Interviewer: The target is a lysophospholipase L1-like esterase from Marinifilaceae, and the binder is a 67-residue helical minibinder.

Target sequence: MGFNPWLTIAIMKIAFLGDSLTYAGRWDDFFPNHEVYNHGVPGEKSNDILMRLPAVLDQKNDLIFLMMGVNDLGDGIESSVIIENFSKLILKVKNETGSKLVIQSLLPVNFEMFPSNVFDSVKIRDVNKLLKSLCEEENITFVDLYPSFSTYSNELMREYTYDGLHLNDAGYKVWKNCLQSEDLI

Starting binder: MTAIEQMFEEAKEELSGEDYEEFKEIYSIYDATRQSGTPETEEAERKMEEFIERHKEVYQRLAKILF

Predicted complex (target, then binder):
């Protein structure tokens, strides 16, 4: 017997942790065979998420998907500070829980639709490069969502967004499909 | 005060009463239906794009609050 069907049908407790991008996702509709919790809060930066992390960890999830940092960039916060907050979060999850942590890359932004004089695609990609390295060092699963959303010029594809930053439903379906293709859910 | 509440307070100050009521109606339909991915959600998203085009400068200030 090489296949155990009980392992493939196990219901997980899954937390989606992040900001407005996480908040707006219909995660329980996308993953109805699991116990899903949406811990997205619009406007939050990495330090805000880190400060409320204990309450999320008290829920004792099997799996945590994290995305954060675009709001930090929008506030001009340096990538090194963002990465330091990721390091603190990783350490706390490892030391205090048995949860599997999955860190997701930042998405591109369409700066033609959503202009900024504070950050750009280079800063987003810099954070993603540092996140990938941090996850490799810490043996944390990293999911690189960025290529699935980006044009060749590093802009969020217009068909996935209504304002250049926030996703429409087509964008959320791409996000869902990425997570499923990684066999994480 | 949440970021969404702050956004609506700013919208009320920046938009005419009619434009504010339009924004509020679009956002409330989007928020109420987005968890189900319905045709109603898609229509609200399309209306939001059209509203943003008519109110680009105001929306950019509102969007910064959600960030």
């Amino acid at each position: 017997m090489g296949f155990n069907p009980w392992l493939t049908i196990a219901i997980m407790k899954i937390a989606f942790l992040g900001d407005s991008l996480t908040y707006a996702g219909r995660w329980d509709d996308f993953f109805p065979n699991h116990e899903v919790y949406n811990h997205g809060v619009p406007g939050e930066k990495s330090n805000d998420i880190l400060m409320r992390l204990p309450a999320v960890l008290d829920q004792k999830n099997d799996l945590i998907f994290l995305m954060m940092g675009v709001n930090d960039l929008g506030d001009g916060i340096e990538s090194s500070v963002i990465i330091e907050n990721f390091s603190k979060l990783i350490l706390k999850v490892k030391n205090e829980t048995g949860s599997k942590l999955v860190i997701q890359s930042l998405l591109p932004v369409n700066f033609e639709m959503f202009p900024s004089n504070v950050f750009d695609s280079v800063k987003i990609r810099d954070v993603n490069k540092l996140l990938k390295s941090l996850c490799e060092e810490e043996n944390i699963t990293f999911v690189d969502l960025y290529p699935s959303f980006s044009t060749y010029s590093n802009e969020l594809m217009r068909e996935y967004t209504y304002d250049g930053l926030h996703l429409n439903d087509a964008g959320y379906k791409v996000w869902k499909n990425c997570l499923q293709s990684e066999d994480l859910i | 005060m949440t970021a969404i509440e702050q956004m609506f307070e700013e919208a009320k100050e920046e938009l005419s009463g009619e434009d504010y009521e339009e924004f509020k109606e679009i956002y409330s339909i989007y928020d109420a239906t987005r968890q189900s991915g319905t045709p109603e959600t898609e229509e609200a998203e399309r209306k939001m794009e059209e509203f943003i085009e008519r109110h680009k400068e105001v929306y950019q200030r509102l969007a910064k609050i959600l960030f």

What is the site like?

Designer: It is mostly target loops, including Pro42, Phe114, Pro115, Tyr162 and Asp163, with helical residues such as Tyr23, Ala24 and Asp169. All structures and outcomes here are computed predictions, untested by experiment.

Interviewer: Binder Gln35, in helix 2, hydrogen-bonds to the target's Gly25 backbone and rests against Arg26. What does Q35H mean for binding?

Designer: Predicted binding is about the same, so glutamine stays. Histidine touches target Arg26 and Phe30, with hydrogen bonds to Arg26 and Asp169, apparently an even trade.

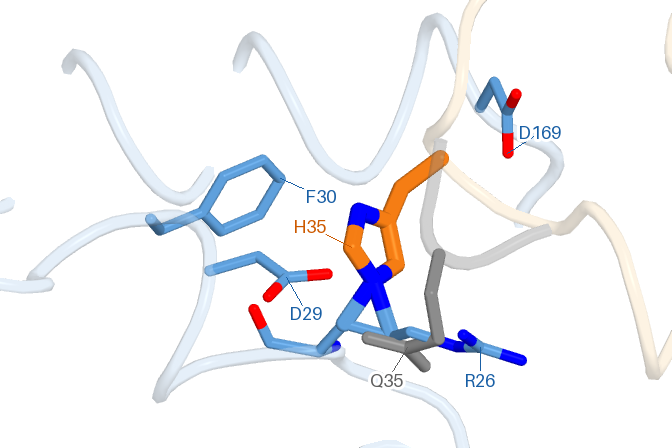
Q35H overlaid near target Arg26, Phe30 and Asp169, with the old side chain gray, the new one orange and target residues blue. Each close-up shows one of several predicted models, with close polar atoms joined by dashes; the discussion ignores those that don't recur across predictions.

Interviewer: Next door, binder Arg34 lies against target Tyr23 and Ala24, hydrogen-bonding to both. Would R34H strengthen the grip?

Designer: No, the modelled grip weakens, and the binder has no reliable placement. A rigid ring may fit this spot poorly.

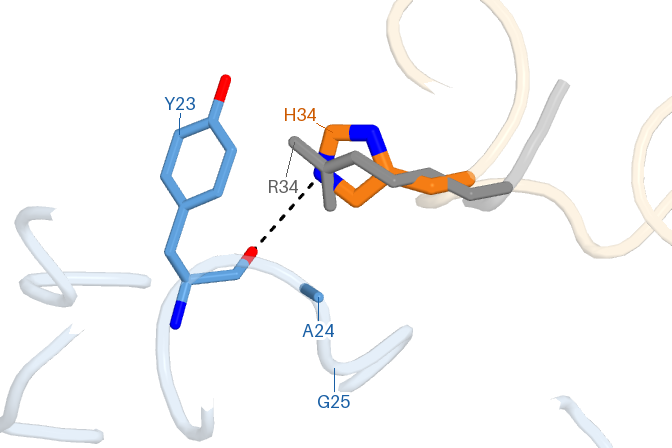
R34H beside target Tyr23, Ala24 and Gly25.

Interviewer: Tell me whether R34W, replacing that same arginine, affects binding.

Designer: It seems to: predicted binding weakens. The pose is again uncertain, though the result fits a dislike of rings here.

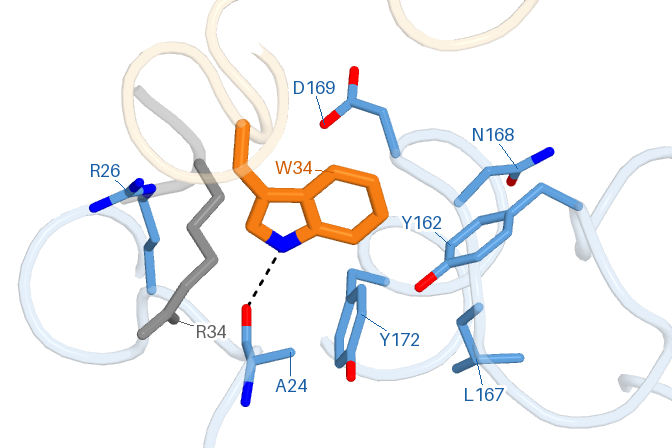
R34W with target Ala24, Arg26, Tyr162 and Asp169.

Interviewer: Binder Leu66, in helix 4, shares a backbone hydrogen bond with target Gly43. Judge L66A: does binding drop?

Designer: No, it is predicted to climb, and this becomes the working design. Alanine only grazes target Ser20, Pro42, Gly43 and His166, so the contacts don't explain the gain.

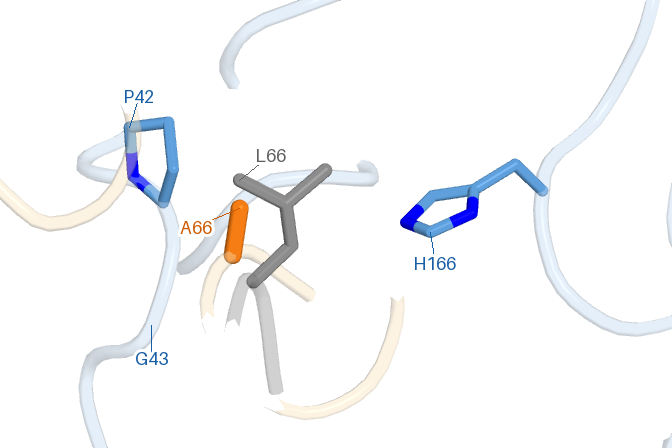
L66A near target Pro42, Gly43 and His166.

Interviewer: Binder Met48, in helix 3, leans on target Tyr162. Summarise the consequence of M48Y.

Designer: Reduced binding is predicted. Tyrosine still meets target Tyr162, but contacts shift elsewhere, and binder Glu45 sits near the similarly negative target Asp169. The stiffer side chain may nudge the binder out of position.

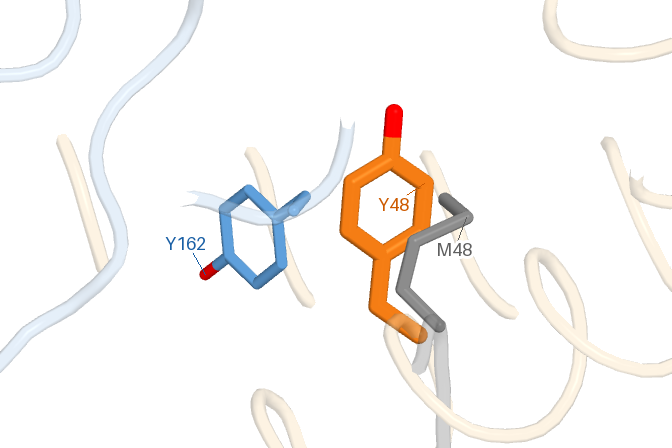
M48Y overlaid at target Tyr162.

Interviewer: In the working design, Glu45 touches target Asn168 and hydrogen-bonds to the Asp169 backbone. Would E45T tighten the hold?

Designer: No, the predicted hold is far weaker, with no dependable pose. Threonine is probably too short for those contacts, and it suits helices less well.

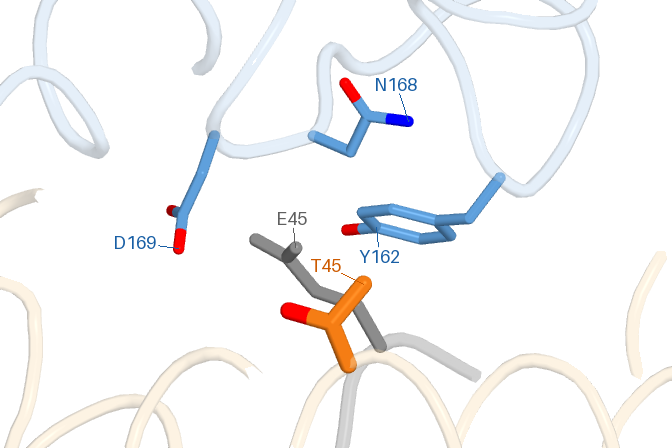
E45T with target Tyr162, Asn168 and Asp169.

Interviewer: Binder Gln35 now simply rests against target Arg26. Does Q35L affect binding?

Designer: It seems to: computed binding weakens, and the placement is uncertain. Since histidine is tolerated, this position may prefer a polar side chain.

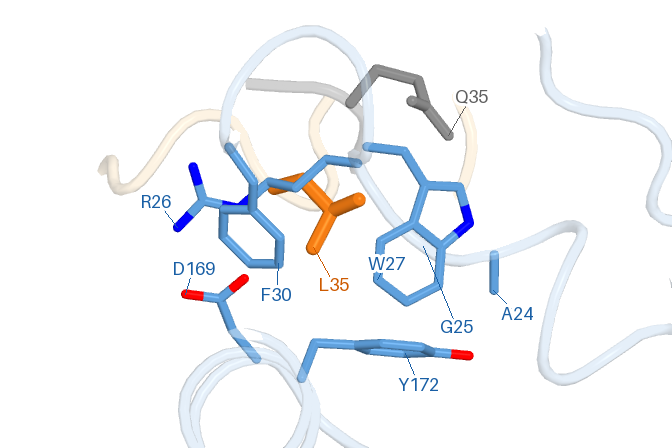
Q35L laid onto the earlier pose, near target Gly25, Arg26 and Phe30.

Interviewer: Binder Ala3, in helix 1, sits against target Pro42. Does binding drop with A3G?

Designer: Yes, it drops sharply in the prediction, leaving no trustworthy pose. Glycine removes the contacting methyl group and may loosen the helix.

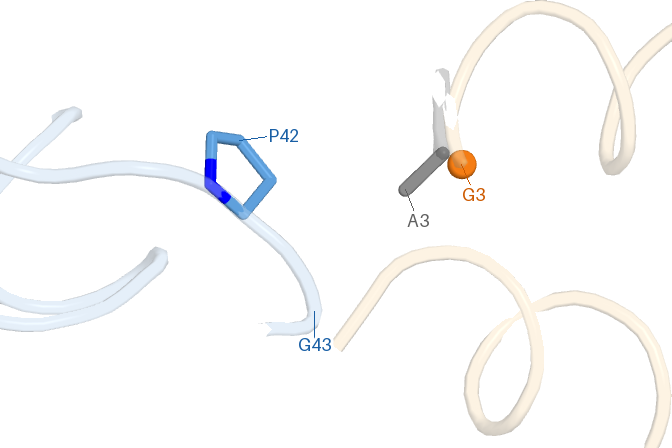
A3G beside target Pro42 and Gly43.

Interviewer: Binder Gln60, in helix 4, touches target Pro115 and hydrogen-bonds to its backbone. Sum up Q60I.

Designer: Greatly enhanced predicted binding, so the mutation joins the working design. Isoleucine lies against target Phe114 and Pro115, a nonpolar patch that probably suits it better. Binder Lys56 also gains hydrogen bonds to the target's Glu112 and Met113 backbones, and binder Asp31 gains one to target Tyr23.

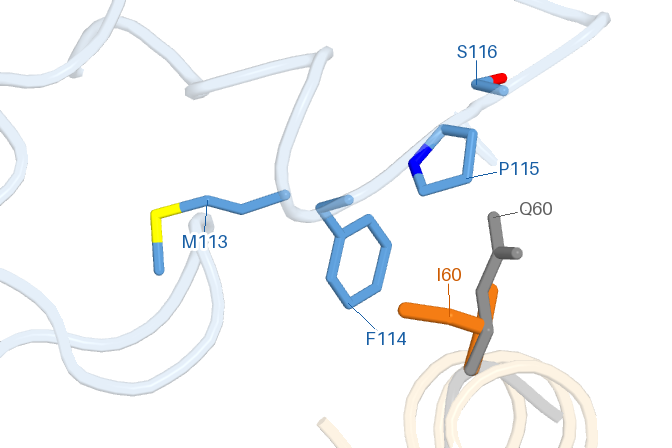
Q60I with target Met113, Phe114, Pro115 and Ser116.

Interviewer: Binder Arg34 still covers target Tyr23 and Ala24, bonding to the Tyr23 backbone. Would R34V strengthen the grip?

Designer: Yes, the modelled grip is much stronger, and valine is carried forward. It touches only target Ala24, while binder Tyr30 gains a hydrogen bond to target Tyr162 and binder Glu45 settles against that ring. A compact side chain may let the surrounding surface seat better.

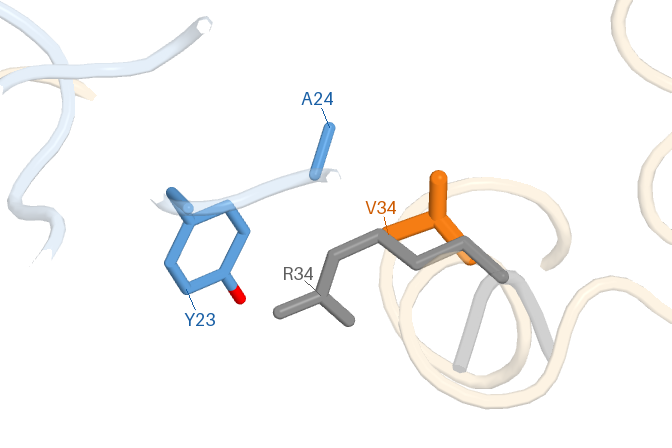
R34V beside target Tyr23 and Ala24.

Interviewer: Binder Ile60 contacts target Phe114 and Pro115. Tell me whether I60W matters.

Designer: It seems to: expected binding weakens. Tryptophan keeps both contacts and adds target Ser116, but binder Lys56 and Lys64 lose contacts with that loop. Its bulk may hold them away.

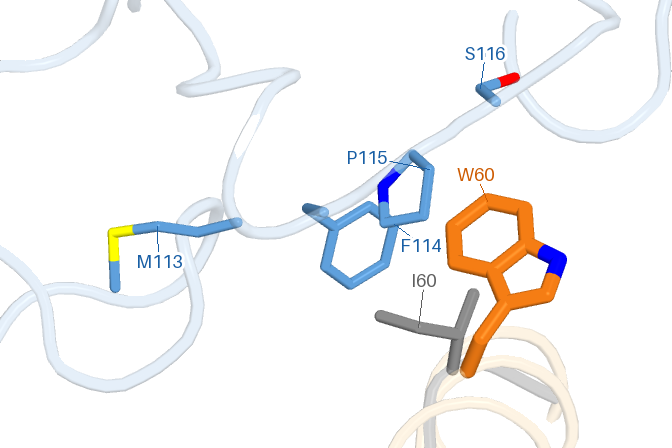
I60W with target Phe114, Pro115 and Ser116.

Interviewer: Binder Tyr59, in helix 4, presses against target Asp163 and hydrogen-bonds to it. Judge Y59R: does binding fall?

Designer: Yes, predicted binding falls steeply, with no clear placement. Arginine's opposite charge might attract aspartate, but apparently cannot replace tyrosine's ring and hydroxyl.

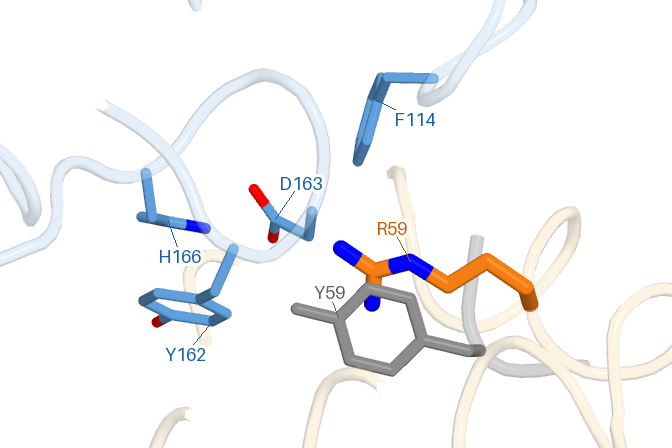
Y59R laid onto the earlier pose, near target Phe114, Asp163 and His166.

Interviewer: Binder Val34 rests on target Ala24. What is the consequence of V34M?

Designer: Reduced binding, as modelled. Methionine also reaches target Tyr23, but binder Asp31 loses its packing there, and binder Tyr30 loses its bond to target Tyr162. The longer chain may undo the seating that valine allows.

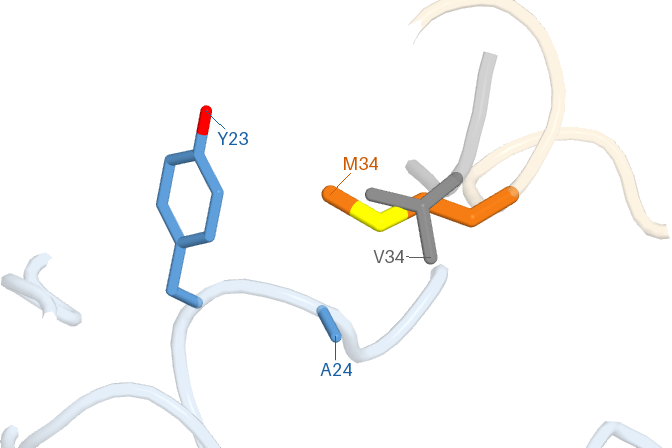
V34M beside target Tyr23 and Ala24.

Interviewer: The binder's terminal Phe67 touches target Val70, Asn71, Leu165 and His166, while its backbone bonds to Gly43 and Asn71. Would F67A improve the grip?

Designer: Yes, predicted binding strengthens, and the working design takes it. The ring's contacts disappear, but the backbone keeps those hydrogen bonds and adds bonding to target Ser20. A small side chain probably lets the tail tuck in.

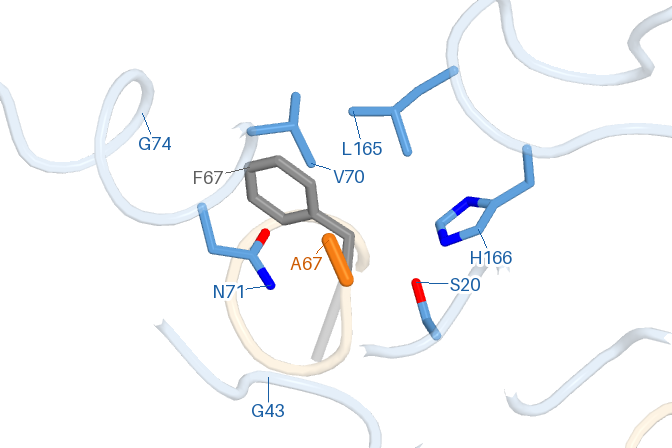
F67A among target Ser20, Gly43, Asn71, Leu165 and His166.

Interviewer: Binder Ile52, in helix 3, lies against target Asp163. Does I52Q change anything?

Designer: It seems to: computed binding weakens. Glutamine keeps that contact, and both it and binder Lys56 gain hydrogen bonds to the target's Met113 backbone. The contacts leave the loss unexplained.

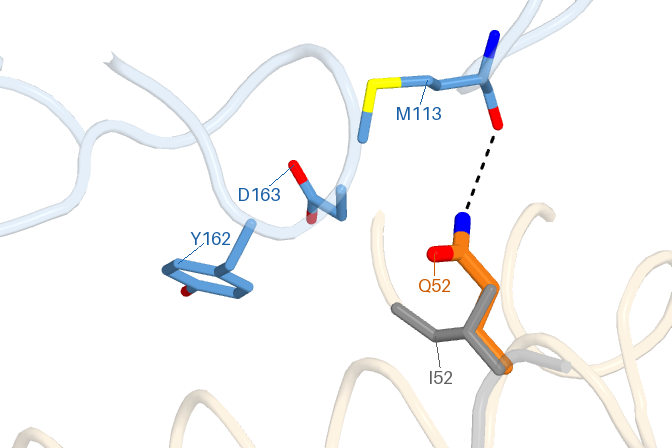
I52Q with target Met113, Tyr162 and Asp163.

Interviewer: Binder Lys56, in helix 4, bonds to the target's Glu112 backbone and touches Met113 and Pro115. Does binding drop with K56S?

Designer: No, it holds roughly steady in the prediction, and lysine stays. Serine makes no lasting target contact, suggesting that lysine's contacts add little overall.

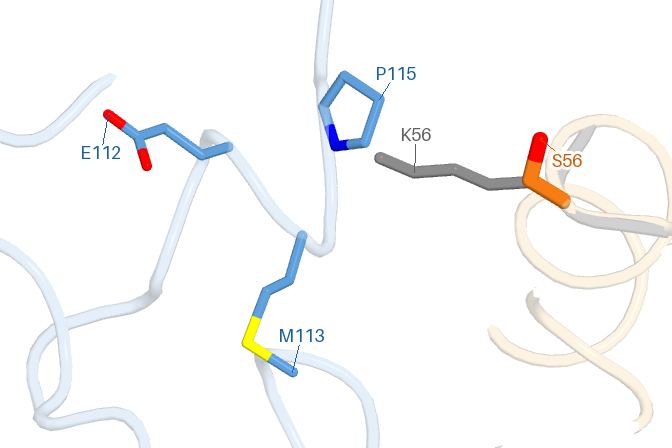
K56S near target Glu112, Met113 and Pro115.

Interviewer: Binder Tyr59 still touches and hydrogen-bonds to target Asp163. Summarise the effect of Y59P.

Designer: Greatly reduced predicted binding, without a reliable pose. Like arginine, proline removes the aromatic ring and hydroxyl, and it may also disrupt helix 4.

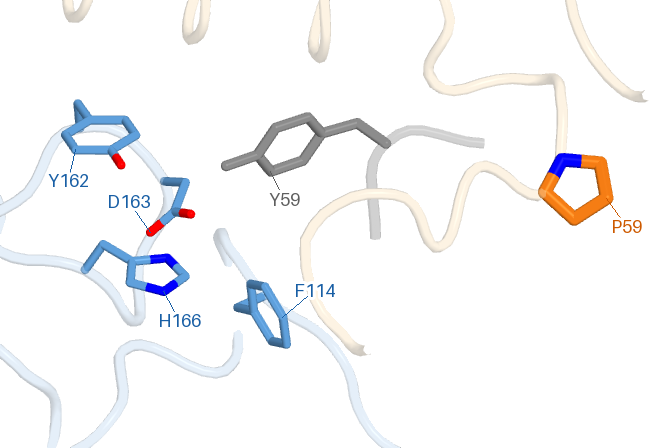
Y59P laid onto the earlier pose, near target Phe114, Tyr162 and Asp163.

Interviewer: Which design ranks highest overall?

Designer: R34V/Q60I/L66A/F67A, which has a confidently modelled interface and is predicted to bind far better than the start.

Its sequence: MTAIEQMFEEAKEELSGEDYEEFKEIYSIYDATVQSGTPETEEAERKMEEFIERHKEVYIRLAKIAA

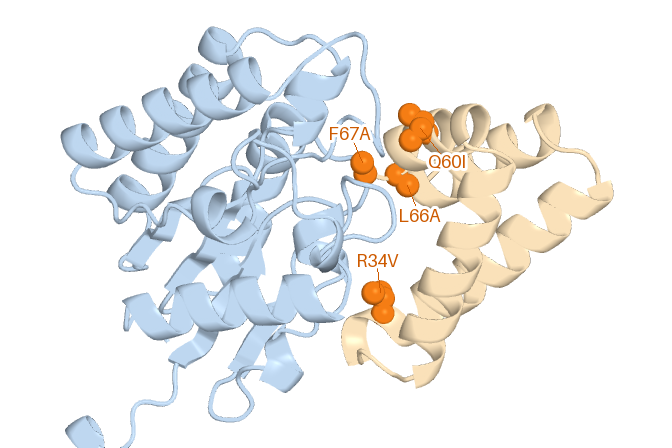
The whole complex, with the target pale blue, the binder pale orange and the R34V/Q60I/L66A/F67A side chains as orange spheres.

Interviewer: So what does this target want from a binder?

Designer: The predictions favor binder Tyr59 against target Asp163, a medium-sized nonpolar residue at 60 against target Phe114 and Pro115, and compact valine at 34 against target Ala24. Binder Tyr30, Glu45, Met48 and Glu49 gather around target Tyr162, with binder Ile52 nearby. They also favor a polar residue at 35 and alanines at 66 and 67, where the binder's terminal backbone supplies the hydrogen bonds.

On the binder, they disfavor histidine, tryptophan or methionine at 34, large rings at 48 and 60, glycine at 3, leucine at 35, threonine at 45, glutamine at 52, and arginine or proline at 59. Extra contacts alone don't ensure better predicted binding, so judge each side chain by its effect on its neighbours too.